# Mutating a nanobody against a flavin reductase-like protein

The starting design is a 112-residue nanobody directed at a flavin reductase-like domain-containing protein from Hyphomicrobiales.

Target sequence: MPPDDVELRRVFGHFATGVAVVTAQSGEGRAGVTVNSFSSLSLKPPLVLFSLTRSLRSLPVFLEAGRIGINILAAGQRDISHRFATMGADKWADTPLSVGPHGAILIDDALAHLECERHEAVDGGDHVILICRVLDVRANPGDPLMFYRGGYLPESGGRGGSTLGRSADRVTRARS

Starting nanobody: EVQLVESGGGLVQAGGSLRLSCVASGIIPDNHVMAWYRQPPGNERDWVATIKNSKTNYADSVKGRFTVSRDNAKNTLYLQMNSLEPEDTATYYCWDLRRDIWGQGTLVTVSS

This is the structural model for those sequences.
Amino acid sequence: MPPDDVELRRVFGHFATGVAVVTAQSGEGRAGVTVNSFSSLSLKPPLVLFSLTRSLRSLPVFLEAGRIGINILAAGQRDISHRFATMGADKWADTPLSVGPHGAILIDDALAHLECERHEAVDGGDHVILICRVLDVRANPGDPLMFYRGGYLPESGGRGGSTLGRSADRVTRARS
Amino acid sequence: EVQLVESGGGLVQAGGSLRLSCVASGIIPDNHVMAWYRQPPGNERDWVATIKNSKTNYADSVKGRFTVSRDNAKNTLYLQMNSLEPEDTATYYCWDLRRDIWGQGTLVTVSS
Repeated sequence: MPPDDVELRRVFGHFATGVAVVTAQSGEGRAGVTVNSFSSLSLKPPLVLFSLTRSLRSLPVFLEAGRIGINILAAGQRDISHRFATMGADKWADTPLSVGPHGAILIDDALAHLECERHEAVDGGDHVILICRVLDVRANPGDPLMFYRGGYLPESGGRGGSTLGRSADRVTRARS
Repeated sequence: EVQLVESGGGLVQAGGSLRLSCVASGIIPDNHVMAWYRQPPGNERDWVATIKNSKTNYADSVKGRFTVSRDNAKNTLYLQMNSLEPEDTATYYCWDLRRDIWGQGTLVTVSS
């Protein structure tokens, strides 16, 4: 029997990741989506990738955009991660945003920013892999927001409350 | 509801100058990202310039030739375009990122 989706997501979640918000603007609109699928790919040329579910309503924006922003989130930015992982009208209004020197939409105070152009879109089954050429990078001091087994680190103990990010692993969050 | 209206486009010879205006029907806070985009005929919209809290950024193709500014008393964003080239021919749009509000555009044609 092939593994079911629940078991796949459970096992995949053992690979701890950072968290990023990817952003784009085109004639199709603007887009912003939380992913944990960011990966470096190449230094020469400078390439990175992330994947997006084919069901993502904003996928056409990413496929048409001339500039893609990749915003690696800092430890204090759980609310931004949650906001861009869920469908909702208020994610843009309450988020401090800038546009970088190469035209990418950037989230203020993120741990790192990459401004990219799309290099290639590759079939990845129920996802599209976006390979992007890096135009510029910037990093800030601080600790990363971490994602592990469906939740943020440090997760345990007396915080209380729920986060919608705990209901998704890296594969599932890329789909929203 | 805030609306944006661009003006100042027209026909100009290469090497010439134009100043575009984008008038907002209401206040645009300084911490909103305001931007100029352009759409050459038959092509996608390309980013041109951005202003937020007096910080400006420019696309490489226009850097040194174009200047974005704002006059908050008039709720107006400006794009000063100098040393115009035929490749600058496009419809120019003003954009408020936070509200996702675009103007209707103003056509700039640069003749050789």

All structures and binding effects described here are computed, and none is measured. Numbering runs sequentially along each chain, not by an antibody scheme.

The nanobody's Val33, Trp47, Thr50 and Asn57 gather around target Val99, while its Lys52 hydrogen-bonds to target Leu97 and Ser98 and forms a salt bridge with Asp108. CDR3 makes backbone hydrogen bonds to target Arg30, and binder Tyr37, Trp95 and Trp102 rest against target Gln25.

Each design is built from and compared with the best so far, called the reference.

## Asparagine 57 to tyrosine

What happens when CDR2's asparagine 57 becomes tyrosine? The mutation is predicted to be strongly damaging. Asn57 hydrogen-bonds to the backbone of target Val99 and lies against Gly100 and Pro101. The variant has no reliable pose, so its contacts cannot explain the result.

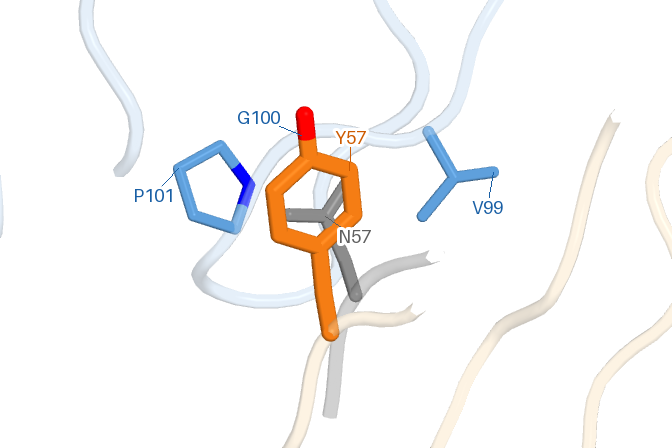
Asparagine 57 to tyrosine beside target Val99, Gly100 and Pro101, with the old side chain gray, the new one orange and target residues blue. Dashes in these pictures mark polar contacts in a single prediction; some don't hold up in repeat predictions, and the text doesn't count them.

## Leucine 97 to tryptophan

How does leucine 97 to tryptophan, in CDR3, fare? It is expected to hurt badly. The binder's leucine nestles against target Leu97 and Ile105 while its backbone bonds to Arg30. No convincing pose emerges with tryptophan, whose rings may be too large for this hydrophobic patch.

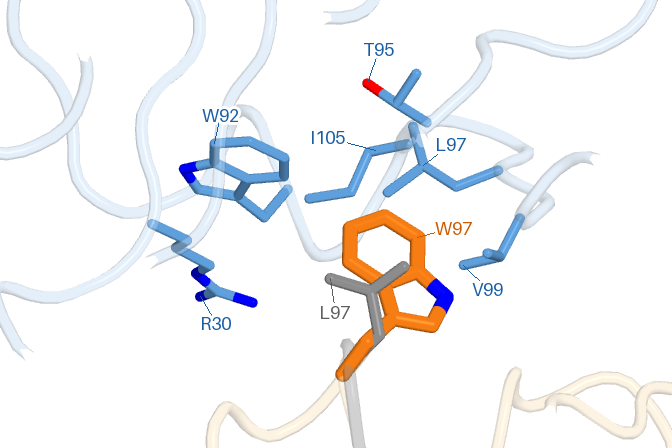
Leucine 97 to tryptophan, laid onto the earlier design's pose, near target Arg30, Leu97 and Ile105.

## Aspartate 100 to tyrosine

What does aspartate 100 to tyrosine do in CDR3? The prediction is severe damage. Asp100 lies against target Arg30, and the tyrosine variant cannot be placed with confidence. A bulky neutral ring plausibly suits that positive neighbor less than a small acid does.

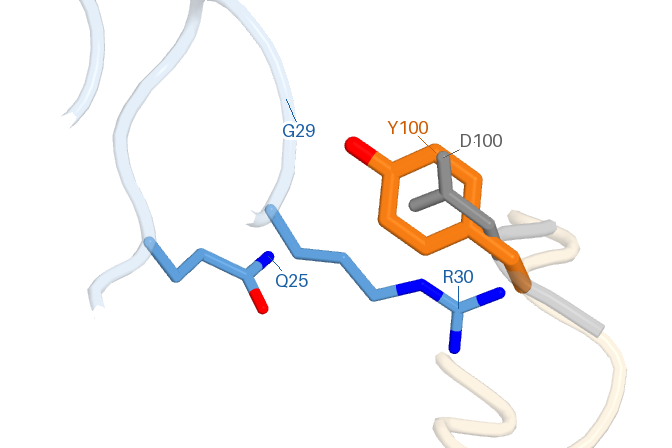
Aspartate 100 to tyrosine near target Gln25, Gly29 and Arg30.

## Threonine 50 to serine

Does threonine 50 to serine, in CDR2, matter? It is predicted to be highly advantageous, and this design becomes the reference. Both residues touch target Val99, and binder Lys52 now also leans on target Leu97. Serine keeps the hydroxyl but lacks a methyl group, which may let the surfaces settle together more easily.

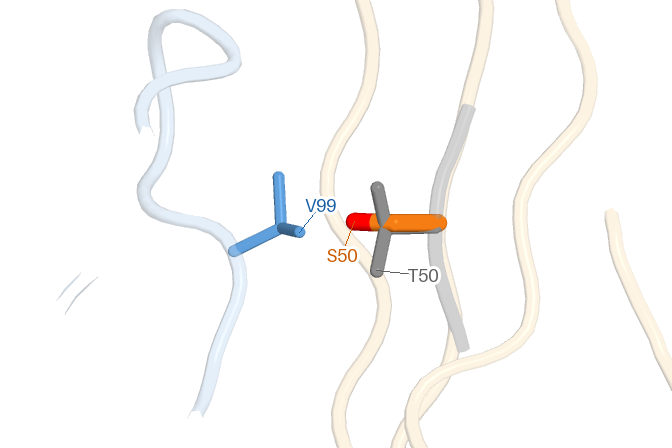
Threonine 50 to serine beside target Val99.

## Tryptophan 95 to leucine

What follows from changing CDR3's tryptophan 95 to leucine? The mutation is expected to hurt. In the reference, Trp95 spans target Gln25 and Ile105, whereas leucine reaches only Gln25. Binder Lys52 also stops packing against target Leu97, and binder Arg98 against Ala93. The broad ring probably fills space that leucine cannot.

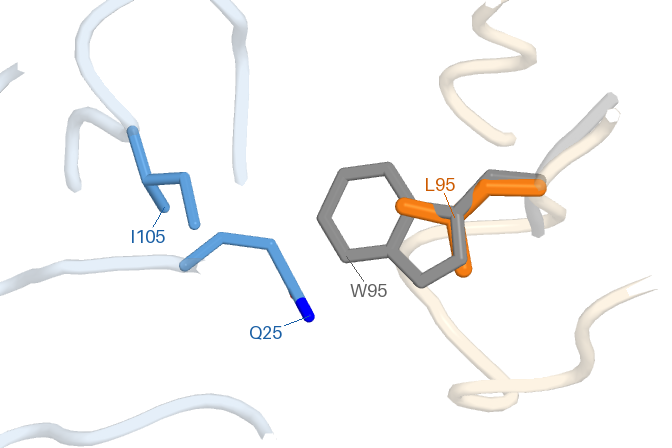
Tryptophan 95 to leucine with target Gln25 and Ile105.

## Arginine 98 to asparagine

What about arginine 98 to asparagine, also in CDR3? This is predicted to be tolerated, leaving the reference unchanged. Asparagine gives up arginine's packing and hydrogen bond with target Ala93 but keeps the backbone bond to Arg30. Elsewhere, binder Val33 gains contact with target Leu97, and binder Tyr37 loses Gln25. The backbone at position 98 seems to matter more than the side chain.

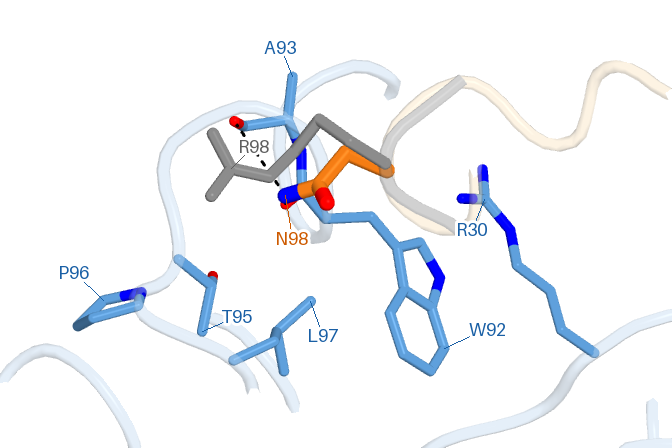
Arginine 98 to asparagine near target Arg30, Trp92 and Ala93.

## Aspartate 100 to serine

How does aspartate 100 to serine compare with the reference? It is expected to hurt greatly. The reference's Asp100 forms a salt bridge with target Arg30, while serine still touches Arg30 but has no charge to offer. Since serine is small, bulk alone is unlikely to explain this position's sensitivity.

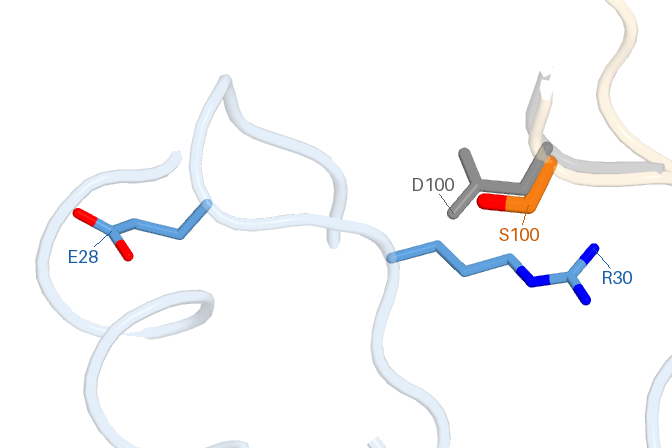
Aspartate 100 to serine near target Glu28 and Arg30.

## Serine 50 to asparagine, arginine 99 to glutamine, aspartate 100 to glutamate

What comes of combining serine 50 to asparagine, arginine 99 to glutamine and aspartate 100 to glutamate? Together they are predicted to be very damaging. Asn50 adds a hydrogen bond to target Val99's backbone, and Gln99, like the arginine, only grazes target Arg30. Glu100 keeps the salt bridge and adds a bond to Arg30's backbone, while binder Arg98 gains one to target Trp92. These added contacts do not explain the loss, and no single mutation can be blamed.

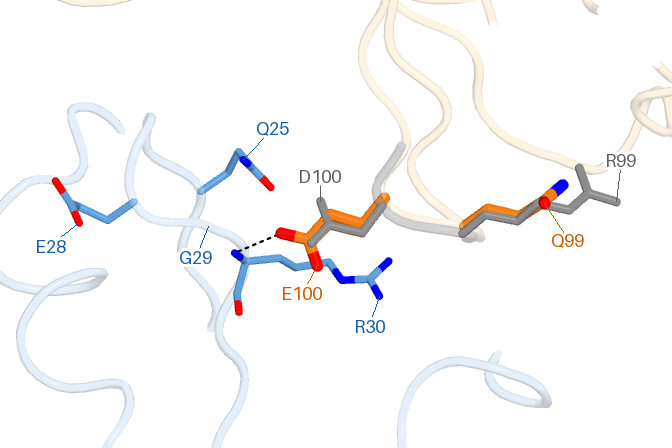
Aspartate 100 to glutamate and arginine 99 to glutamine near target Glu28, Gly29 and Arg30.

## Arginine 98 to tyrosine

Does arginine 98 to tyrosine make a difference? The prediction is essentially neutral, so the reference stays. Tyrosine retains the backbone bond to target Arg30, lies against Trp92, Ala93 and Leu97, and trades the hydrogen bond to Ala93 for bonds to the Thr95 and Leu97 backbones. Three quite different side chains fare alike here, again pointing to their shared backbone bond.

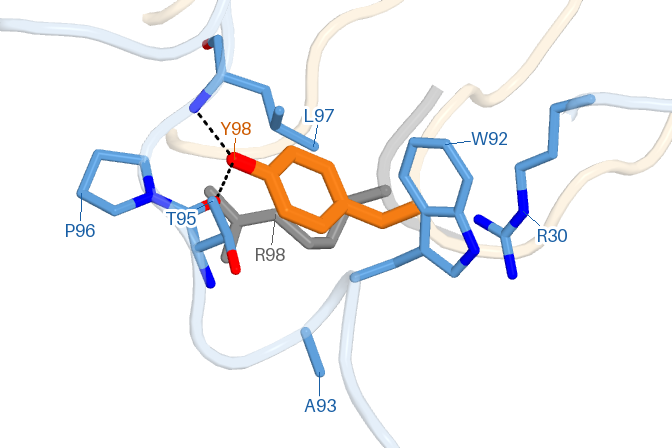
Arginine 98 to tyrosine among target Trp92, Ala93, Thr95 and Leu97.

## Aspartate 100 to tryptophan

And aspartate 100 to tryptophan? Heavy damage is predicted. The mutation removes the acid that pairs with target Arg30, and no dependable pose results. As with tyrosine and serine, lost charge is a plausible cause, perhaps compounded by size.

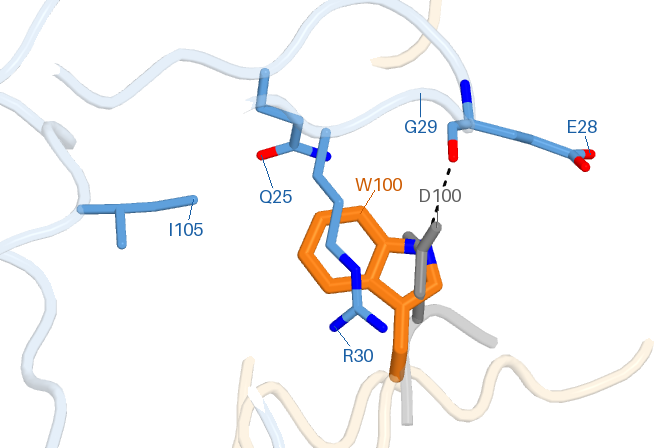
Aspartate 100 to tryptophan near target Gln25, Glu28 and Arg30.

## Serine 50 to arginine, tyrosine 58 to histidine, arginine 99 to glutamate

What is the joint effect of serine 50 to arginine, tyrosine 58 to histidine and arginine 99 to glutamate? They are expected to hurt severely. In the reference, Ser50 sits against target Val99, while Tyr58 in CDR2 and Arg99 in CDR3 merely brush target Pro101 and Arg30, respectively. The variant's placement is uncertain. Crowding by Arg50 is conceivable, but this design does not isolate it.

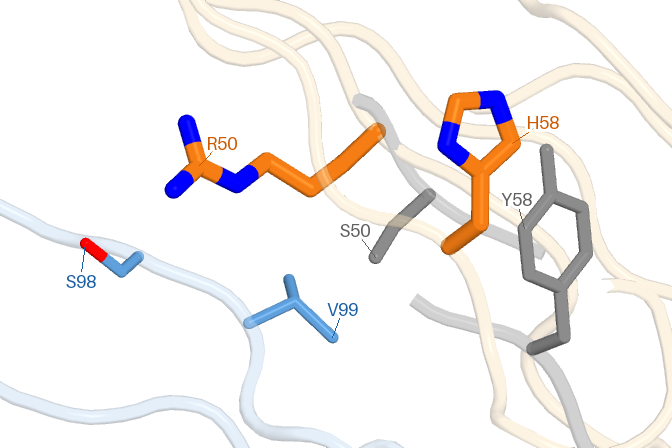
Serine 50 to arginine and tyrosine 58 to histidine, with target Ser98 and Val99.

## Serine 50 to tyrosine

How does serine 50 to tyrosine fare alone? It is predicted to be strongly damaging. Serine's contact with target Val99 gives way to a complex with no trustworthy pose. Together with serine's advantage over threonine, this suggests there is little room here.

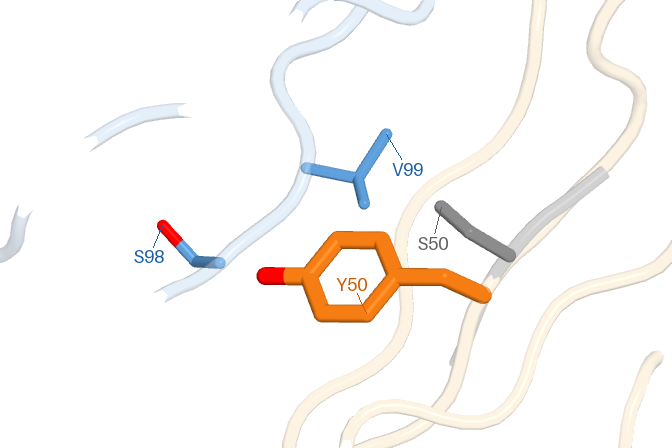
Serine 50 to tyrosine beside target Ser98 and Val99.

## Lysine 55 to valine, threonine 56 to lysine, asparagine 57 to tyrosine

What happens with lysine 55 to valine, threonine 56 to lysine and asparagine 57 to tyrosine, all in CDR2? The set is expected to help, and becomes the reference. Positions 55 and 56 make no lasting target contact before or after. Tyr57 lies against target Gly100 and Pro101 without asparagine's bond to Val99. Binder Arg98 gains a hydrogen bond to target Trp92's backbone, and binder Lys52 stops packing against target Leu97.

Tyr57 alone is predicted to damage the starting design, so its effect appears to depend on context, perhaps its new neighbors or Ser50. None of the three mutations earns individual credit.

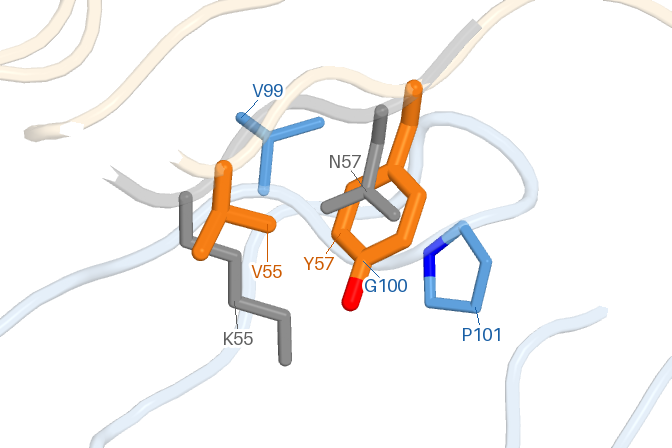
Asparagine 57 to tyrosine and lysine 55 to valine, with target Val99, Gly100 and Pro101.

## Histidine 32 to aspartate

What does histidine 32 to aspartate do in CDR1? It is predicted to be advantageous and is carried forward as the reference. Neither residue touches the target consistently, so contacts do not explain the gain. An effect on loop shape or overall charge is possible.

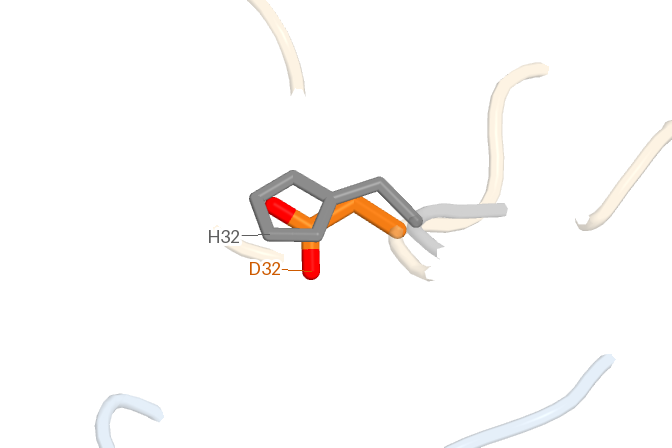
Histidine 32 to aspartate, with no target residue close enough to be drawn.

## Leucine 97 to isoleucine

How does leucine 97 to isoleucine compare? The mutation is expected to hurt, and the reference stands. Isoleucine keeps the backbone bond to target Arg30 but loses the packing against target Leu97 and Ile105. Binder Arg98 also loses its bonds to the target's Trp92 and Thr95 backbones. New contacts with Arg30, packing by Trp95 and a salt bridge from Asp100, evidently do not compensate. Isoleucine branches closer to the backbone, so shape probably matters here as well as size.

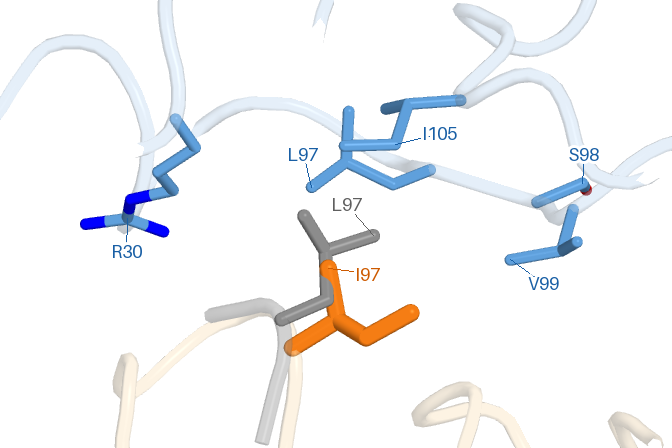
Leucine 97 to isoleucine near target Arg30, Leu97 and Ile105.

## What this target wants from a binder

The best design carries Asp32, Ser50, Val55, Lys56 and Tyr57. It is predicted to be far better than the start, with a confidently modelled interface.

Its sequence: EVQLVESGGGLVQAGGSLRLSCVASGIIPDNDVMAWYRQPPGNERDWVASIKNSVKYYADSVKGRFTVSRDNAKNTLYLQMNSLEPEDTATYYCWDLRRDIWGQGTLVTVSS

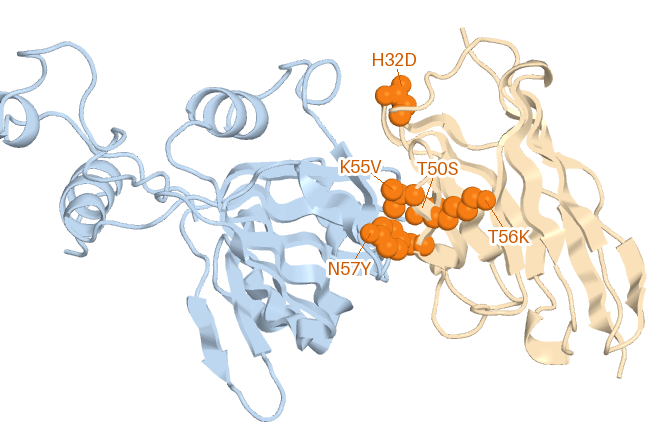
The whole final complex, with the target pale blue, the binder pale orange and side chains that differ from the start as orange spheres.

The predictions favor a small serine at binder position 50 against target Val99, a broad tryptophan at 95 across Gln25 and Ile105, and leucine at 97 against target Leu97 and Ile105. They favor aspartate at 100 beside target Arg30, although its salt bridge is not present in every model, including the best design's.

Binder positions 97 and 98 hold Arg30 through their backbones, and 98 accepts varied side chains. Binder Val33, Trp47 and Lys52 maintain contacts around target Ser98, Val99 and Asp108, but are untested. Tyr57 is favored only alongside Ser50, Val55 and Lys56, and Asp32 is expected to help without a steady contact.

The predictions argue against bulk at 50, leucine in place of Trp95, tryptophan or isoleucine at 97, and neutral residues at 100. They also show that extra hydrogen bonds alone do not make a better design.